Client: Here is my target, a resolvase HTH domain-containing protein from Alphaproteobacteria: MTQYDPAPAIALIASIQTQLDRLKALVQTSQATPDPKDARNKLPDGKLTPRGVEVCYRLFDAGKTRYAVSEAMGISYGAATYRYGAWEKEGGPDREKQPLA

And here is my starting nanobody: QVQLQESGGGLVQPGGSLRLSCAASGLTFSNYHMGWFRQAPGKEREFVAMIESSGGSTDYADSVKGRFTISRDNGKNTVYLQMDSLKPEDTAVYYCAAEDESSDGYLSPREFLSWGQGTQVTVSS

A model of the two together, with the target as the first chain:
């Protein structure tokens, strides 16, 4: 039984893979290591906003120590430690990441 | 008020070992995260290691991971830094630091860390 020429299908697969890579890059741009000093990360009293919590988690995703996170975010080591525990409970690097608005 | 006193520094040859101690007073030791920082001449103070108040979790700078071990003895209100395989680049004044575990990030972390006076570690042939 004669089959279709596989070359067009292989080319389509490559095109889909390219488009998936572009989509991944767009998603990764929104998930790129954001500026930890962004004013939107904290309320005036210094408490983390939901955006700030996700920035903190992305630093943990990148393997930063709790101390490195505390310095980068301008939060106490204790706050970073609390966030680390919450990050682990939510699934760590495999958690459902939140968008940065 | 929290008071921290480091000891155990000295001169050691490359590849050698030292054990630093930091005795703490004026605090409920079990409520504090404890750590070590170091400052070489002309450089900013840098993170070395931290241990949670519970004693169950540790943090290390990449430059010391595998060579240094932080531990604490809550019965003696003391934190230790075992430094093995010492290198000349480990030469610095080592500072003990303490932070209340109840901090929630409302203020700068630098404003809440209590510091010791420092102990000199020199690694030289």
């Amino acid at each position: 039984m004669t089959q279709y020429d596989p070359a067009p299908a292989i080319a389509l697969i490559a095109s889909i893979q390219t488009q998936l890579d572009r989509l991944k890059a767009l998603v990764q741009t929104s998930q790129a290591t954001p500026d930890p000093k962004d004013a939107r990360n904290k309320l005036p009293d210094g408490k983390l906003t939901p955006r700030g919590v996700e920035v903190c988690y992305r630093l943990f995703d990148a393997g930063k120590t709790r101390y490195a996170v505390s310095e980068a975010m301008g939060i106490s080591y204790g706050a970073a430690t609390y966030r680390y525990g919450a990050w682990e409970k939510e699934g760590g690097p495999d958690r459902e990441k939140q968008p940065l608005a | 008020q929290v008071q921290l006193q480091e000891s155990g520094g000295g001169l050691v040859q490359p590849g050698g070992s030292l054990r630093l101690s930091c005795a703490a007073s004026g605090l409920t030791f079990s409520n504090y995260h404890m750590g070590w920082f170091r400052q070489a001449p002309g450089k900013e103070r840098e993170f070395v290691a931290m241990i949670e108040s519970s004693g169950g979790s540790t943090d290390y700078a990449d430059s010391v991971k595998g060579r240094f071990t932080i531990s604490r003895d809550n019965g003696k209100n003391t934190v230790y830094l075992q430094m093995d395989s010492l290198k000349p680049e480990d030469t610095a004044v080592y500072y003990c630091a303490a932070e209340d575990e109840s901090s929630d990030g409302y203020l700068s972390p630098r404003e809440f860390l209590s510091w010791g006076q420092g102990t000199q570690v020199t690694v030289s042939s």

Where do they meet?

Consultant: Mainly at the target's Thr65, Arg66, Tyr67 and Glu71, and along its stretch from Gly74 to Gly78, where a loop enters a helix. The nanobody uses all three CDRs plus framework Phe37 and Phe47, numbered sequentially rather than by an antibody scheme. All structures and binding changes here are computed, not measured.

Client: The first mutant has aspartate in place of Glu52, arginine in place of Pro109 and tyrosine in place of Arg110. Glu52 and Arg110 form salt bridges with the target's Arg66 and Glu71, while Pro109 lies against its Gly74 and Ile75. Does binding strengthen?

Consultant: No, it is predicted to weaken, and no reliable pose emerges. Disturbing two charge pairs and a rigid proline could each contribute.

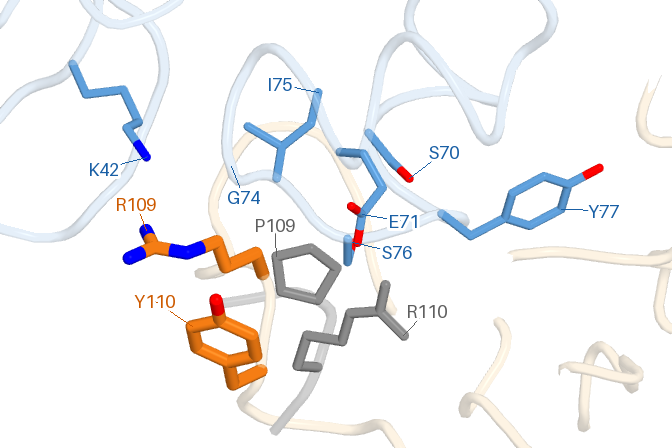
Arginine in place of Pro109 and tyrosine in place of Arg110 near target Glu71, Gly74 and Ile75, with old side chains gray, new ones orange and target residues blue. In every panel, a dashed line is a polar contact in that particular model; some don't hold up in repeat predictions, and the text doesn't count them.

Client: In CDR2, Asp59 touches target Thr65, pairs with Arg66's charge and hydrogen-bonds to the backbone of Arg66 and Tyr67. Would you expect weaker binding with tryptophan in place of Asp59?

Consultant: Yes, weaker binding is expected, with the placement uncertain. A bulky, neutral ring probably cannot replace a carboxylate serving both a charge and a backbone.

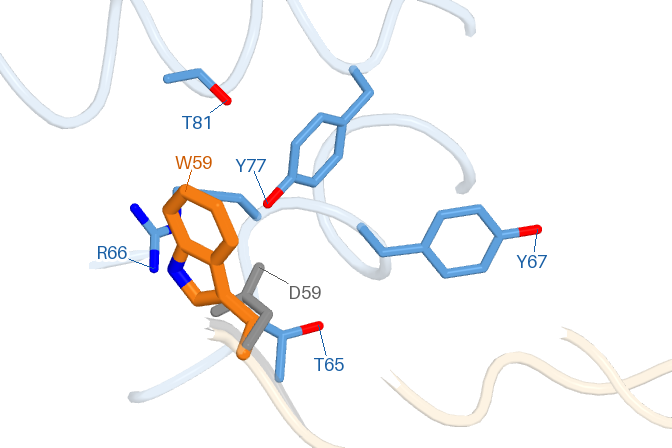
Tryptophan in place of Asp59, overlaid on the earlier pose beside target Thr65, Arg66 and Tyr67.

Client: Take glutamate in place of Asp59, that same Arg66 partner, and leucine in place of Phe112, which has no steady target contact. Is binding gained or reduced?

Consultant: Gained, by a large predicted margin, making this the current lead. Glu59 keeps aspartate's contacts, and Leu112 settles against target Ser76. In CDR3, Gly105 and Leu107 gain backbone-to-backbone hydrogen bonds with Ser76, and Tyr106 meets target Gly46. The smaller leucine may let the loop lie closer.

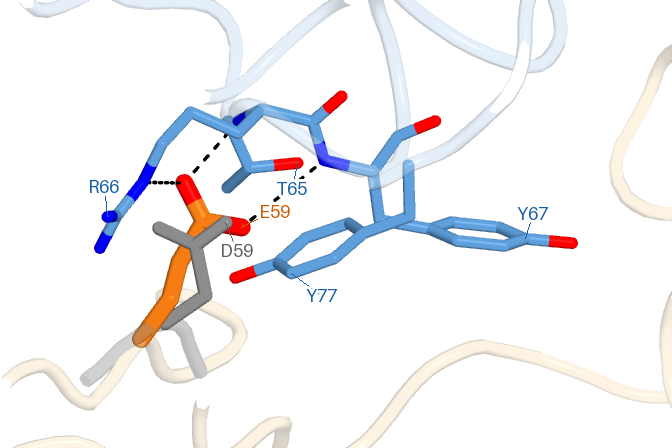
Glutamate in place of Asp59, with target Thr65, Arg66 and Tyr67.

Client: Consider leucine in place of Glu59, leucine in place of Glu99 and tyrosine in place of Gly105. These positions hold, respectively, target Arg66, the Tyr77 and Gly78 backbone, and the Ser76 backbone. Improvement or regression?

Consultant: A large predicted regression, without a dependable pose. Leucine side chains cannot hydrogen-bond, so losing both acids is a plausible cause, though no mutation is isolated.

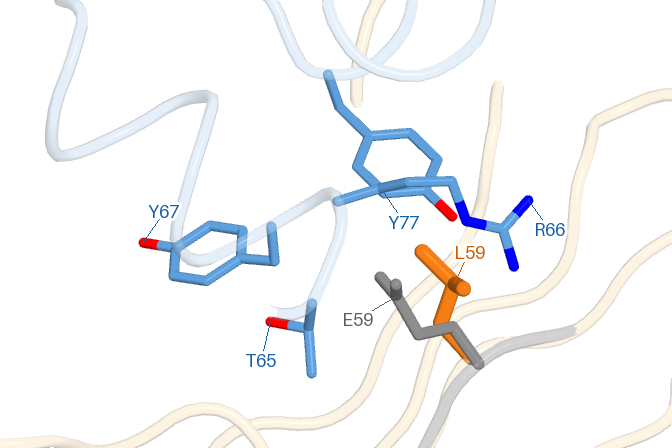
Leucine in place of Glu59, overlaid on the earlier pose near target Arg66 and Tyr67.

Client: My budget only covers mutants that improve binding. Does aspartate in place of Glu59, at the contact with target Arg66 and Tyr67, qualify?

Consultant: It doesn't; predicted binding is about flat, so Glu59 stays. Asp59 keeps the bonds and also touches target Tyr77, while the binder's Glu52 loses its salt bridge. Since either acid serves, the earlier gain appears to come from Leu112.

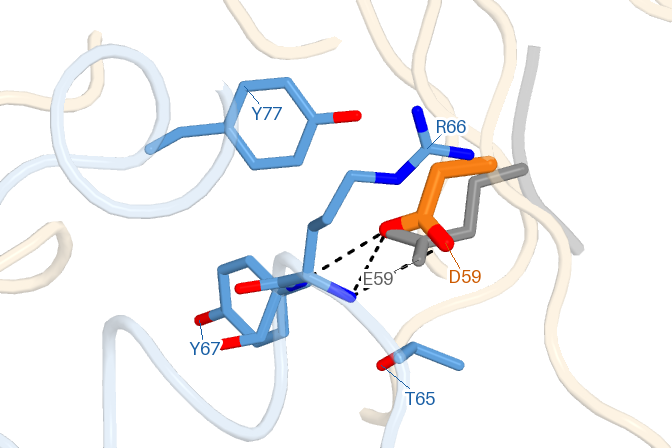
Aspartate in place of Glu59, with target Arg66, Tyr67 and Tyr77.

Client: Gly105 bonds to target Ser76, and Ser108 rests on target Gly74. Which binds more tightly, the current lead or a mutant with glutamate in place of Gly105 and leucine in place of Ser108?

Consultant: The current lead, by far, in the predictions. Glu105 loses the bond and only grazes target Lys47, while Leu108 just brushes Gly74 and Ile75. The binder's Tyr106 and Pro109 lose contacts too, suggesting this pair unseats CDR3.

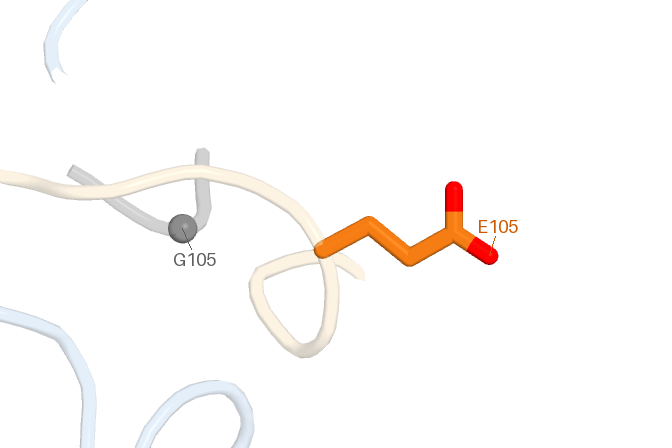
Glutamate in place of Gly105, with the old binder overlaid on the new pose and no target residue close enough to draw.

Client: Leu107 bonds to target Ser76, Ser108 touches Gly74, and Arg110 now only skims Glu71. Do methionine in place of Leu107, tryptophan in place of Ser108 and lysine in place of Arg110 strengthen binding?

Consultant: No, predicted binding weakens sharply and the pose is unresolved. Two mutations are conservative, so I suspect tryptophan crowds the target loop, but that is unproven.

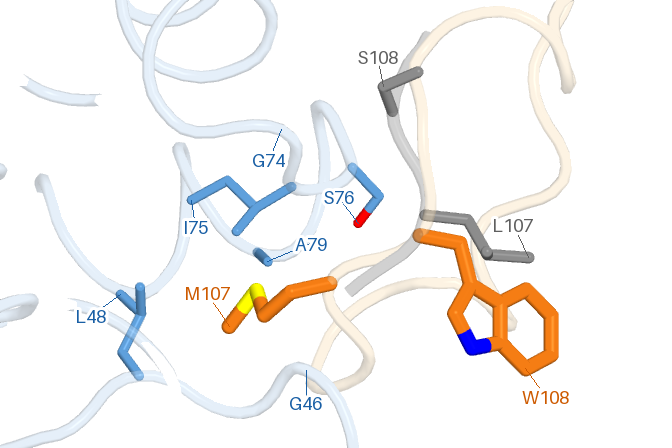
Methionine in place of Leu107 and tryptophan in place of Ser108, overlaid on the earlier pose near target Gly74, Ile75 and Ser76.

Client: Met50 lies against target Tyr77. Should I anticipate poorer binding with arginine in place of Met50?

Consultant: Yes, much poorer binding is predicted, with no trustworthy pose. Methionine offers the ring a flexible, nonpolar surface; arginine probably forces a charge into that snug spot.

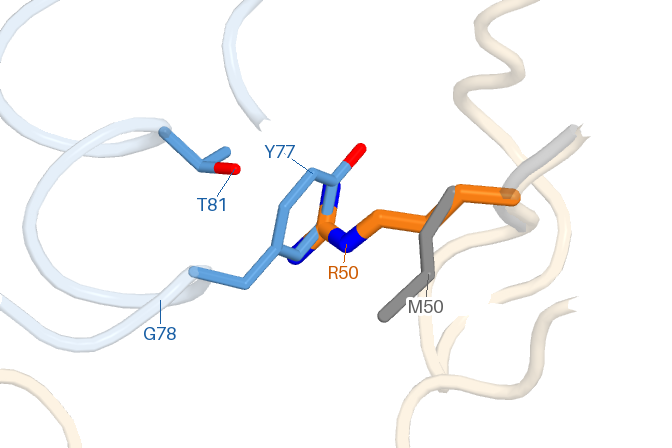
Arginine in place of Met50, overlaid on the earlier pose beside target Tyr77, Gly78 and Thr81.

Client: What about isoleucine in place of Glu59, arginine in place of Tyr106 and glycine in place of Ser108? The old residues meet target Arg66, Gly46 and Gly74, respectively. Gain or loss?

Consultant: A heavy predicted loss, and the model cannot place the binder convincingly. Removing the acid at 59 fits the earlier losses, though the CDR3 mutations may contribute.

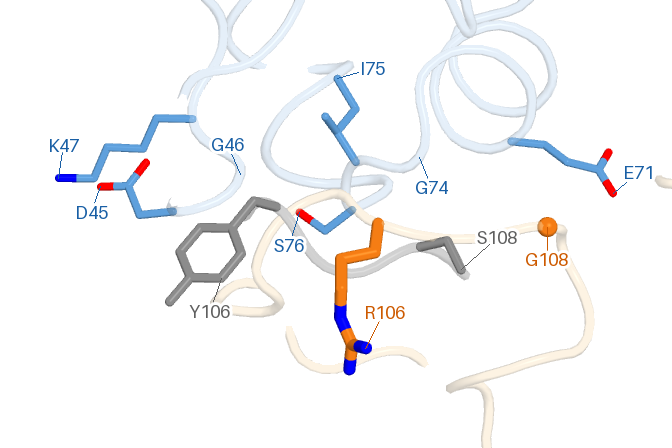
Arginine in place of Tyr106 and glycine in place of Ser108, overlaid on the earlier pose near target Gly46, Lys47 and Gly74.

Client: Glu59 pairs with target Arg66, and Leu112 touches target Ser76. Is aspartate in place of Glu59 with tyrosine in place of Leu112 an improvement or a regression?

Consultant: A large computed regression. Asp59 adds a hydrogen bond to target Tyr77 and Tyr112 still touches Ser76, but Leu107 loses its backbone bond and Ser108 leaves Gly74. Asp59 alone is neutral, which implicates tyrosine. Like the original phenylalanine, it may be too bulky for CDR3 to settle.

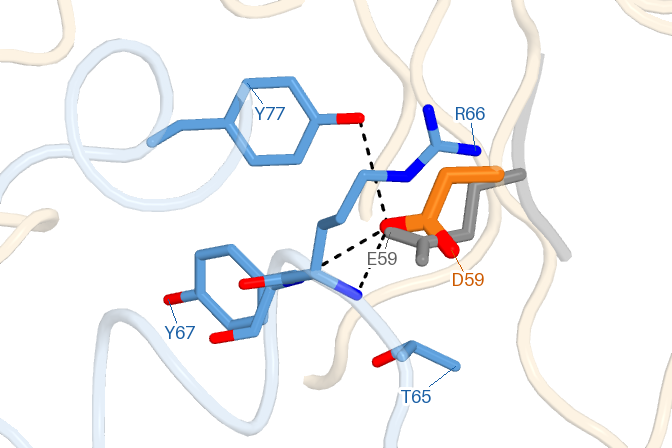
Aspartate in place of Glu59, beside target Thr65, Arg66 and Tyr77.

Client: Tyr106 rests on target Gly46. Does threonine in place of Tyr106 earn a place in my budget?

Consultant: It does; predicted binding rises, and this becomes the current lead. Thr106 keeps Gly46 and adds target Lys47. A compact, branched side chain may fit that loop more closely.

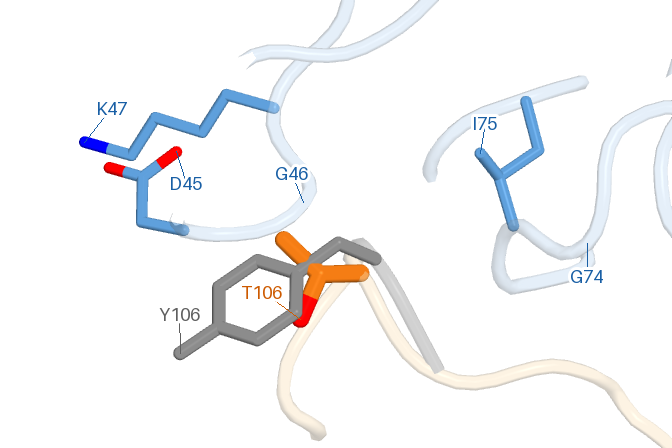
Threonine in place of Tyr106, with target Asp45, Gly46 and Lys47.

Client: Pro109 now sits against target Tyr67 and Ser70, and Leu112 against Ser76. With arginine in place of Pro109 and proline in place of Leu112, which is tighter, mutant or current lead?

Consultant: The current lead, by a wide predicted margin. The pose shifts: Arg109 only grazes target Gly74 to Ser76, Pro112 has no steady contact, and both backbone bonds to Ser76 vanish. Glu59 gains a bond to target Tyr77, but removing one proline and adding another probably reshapes CDR3.

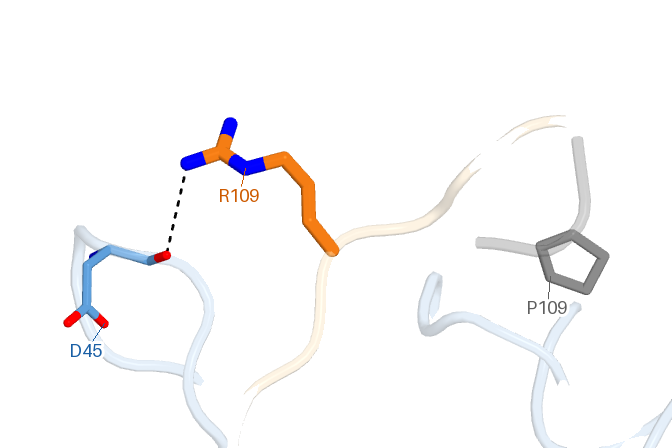
Arginine in place of Pro109, with the old binder overlaid on the new pose and target Asp45 drawn.

Client: Glu52 and Glu59 form salt bridges with target Arg66, and Thr58 makes a backbone hydrogen bond to it. Do aspartate in place of Glu52, leucine in place of Thr58 and aspartate in place of Glu59 bring stronger binding?

Consultant: Yes, stronger binding is predicted, and all three enter the current lead. Asp52 gives up its bridge and Leu58 keeps the backbone bond. Asp59 retains its contacts and adds packing and a hydrogen bond with target Tyr77, while the binder's His33 reaches Gly78. A closer fit around Tyr77 may explain it, but no single mutation can take credit.

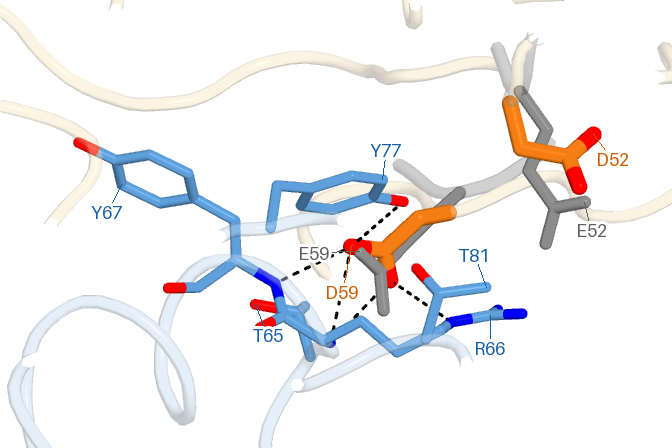
Aspartate in place of Glu59 and of Glu52, with target Arg66, Tyr77 and Thr81.

Client: Leu58 bonds to target Arg66, Asp104 skims Ser76, and Leu112 leans on Ser76. Would you expect weaker binding from threonine in place of Leu58, alanine in place of Asp104 and serine in place of Leu112?

Consultant: Yes, weaker binding is expected. Thr58 keeps the bond, but Ala104 and Ser112 hardly reach Ser76. Asp59 also lets go of target Tyr77, and His33 of Gly78. Serine may be too small at 112, although the other mutations could matter.

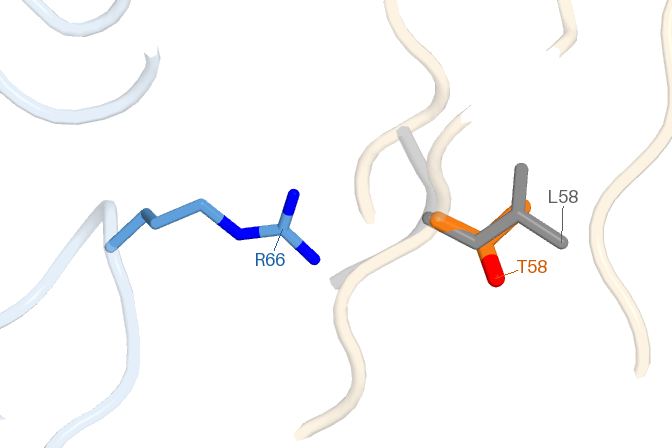
Threonine in place of Leu58, beside target Arg66.

Client: Take glutamate in place of Asp104, serine in place of Thr106 and asparagine in place of Leu113. Thr106 touches target Gly46 and Lys47; the others only brush Ser76 and Tyr67. Is binding gained or reduced?

Consultant: Greatly reduced, by prediction. Glu104 and Asn113 make no lasting contact, Ser106 only skims target Ser76, and both backbone bonds to Ser76 disappear. Even peripheral residues may help hold CDR3's shape, though their effects can't be separated here.

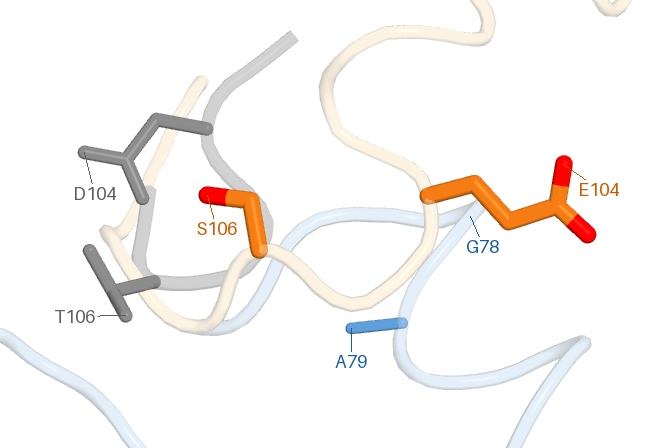
Serine in place of Thr106 and glutamate in place of Asp104, with the old binder overlaid on the new pose and target Gly78 and Ala79 drawn.

Client: Ser57 hydrogen-bonds to target Arg66, Gly105 to Ser76, and Thr106 touches Gly46 and Lys47. Are aspartate in place of Ser57, tyrosine in place of Gly105 and arginine in place of Thr106 an improvement or a regression?

Consultant: Neither; predicted binding is on par, so the current lead stands. Asp57 forms a salt bridge with target Arg66, Tyr105 keeps the Ser76 bond and touches Lys47, and Arg106 bonds to Asp45's backbone. Positions 105 and 106 can evidently take large residues. The contacts don't explain the lack of gain.

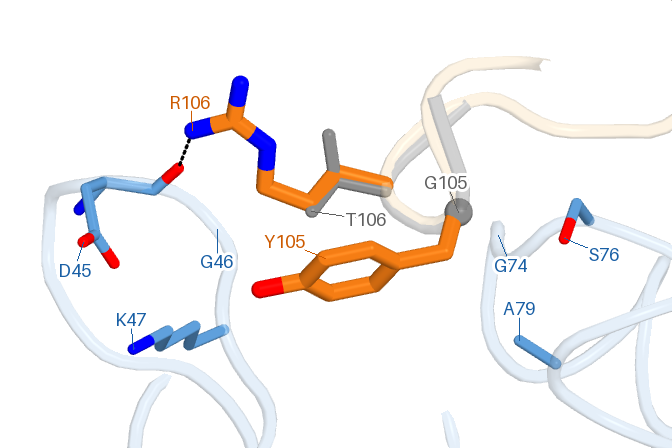
Arginine in place of Thr106 and tyrosine in place of Gly105, with target Asp45, Gly46, Lys47 and Ser76.

Client: His33 covers target Tyr77 and Gly78, Leu58 bonds to Arg66, and Asp104 skims Ser76. Do asparagine in place of His33, tyrosine in place of Leu58 and glutamine in place of Asp104 make my budget?

Consultant: They don't; predicted binding drops steeply. Asn33 keeps only Tyr77, Tyr58 retains its bond, and Gln104 grazes target Lys47. The binder's Ser103 gains a bond to Ser76, but Gly105 loses its own and Thr106 leaves Gly46 and Lys47. CDR3 appears to slip, though the responsible mutation is unclear.

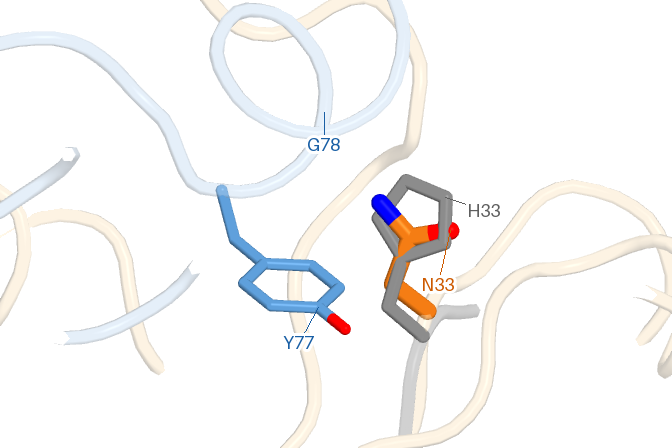
Asparagine in place of His33, with target Tyr77 and Gly78.

Client: Which design comes out best overall?

Consultant: The one carrying Asp52, Leu58, Thr106 and Leu112, with Asp59 restored. Its modelled interface is confident, and it is predicted to bind far better than the start: QVQLQESGGGLVQPGGSLRLSCAASGLTFSNYHMGWFRQAPGKEREFVAMIDSSGGSLDYADSVKGRFTISRDNGKNTVYLQMDSLKPEDTAVYYCAAEDESSDGTLSPRELLSWGQGTQVTVSS

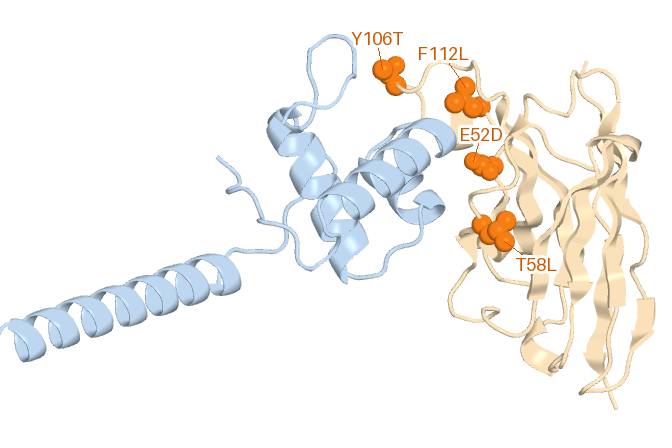
The final complex, with the target pale blue, the binder pale orange and side chains that differ from the start as orange spheres.

Client: So what does this target want?

Consultant: The predictions favor an acid at binder position 59, serving target Arg66 and the neighboring backbone, and Glu99 bonding to the backbone of target Tyr77 and Gly78. They favor His33 and nonpolar Met50 against Tyr77, with Phe37, Phe47 and Pro109 against Tyr67. Arg110 pairs with target Glu71, while the salt bridge from 52 seems dispensable.

They also favor a CDR3 whose backbone at 105 and 107 bonds to target Ser76, supported by medium-sized, aliphatic leucine at 112 and compact threonine at 106. Avoid hydrophobic residues at 59, arginine at 50 and aromatics at 112. Be wary of replacing Asp104, Ser108 or Pro109: every such mutant is predicted to bind less well, though each carries other mutations too.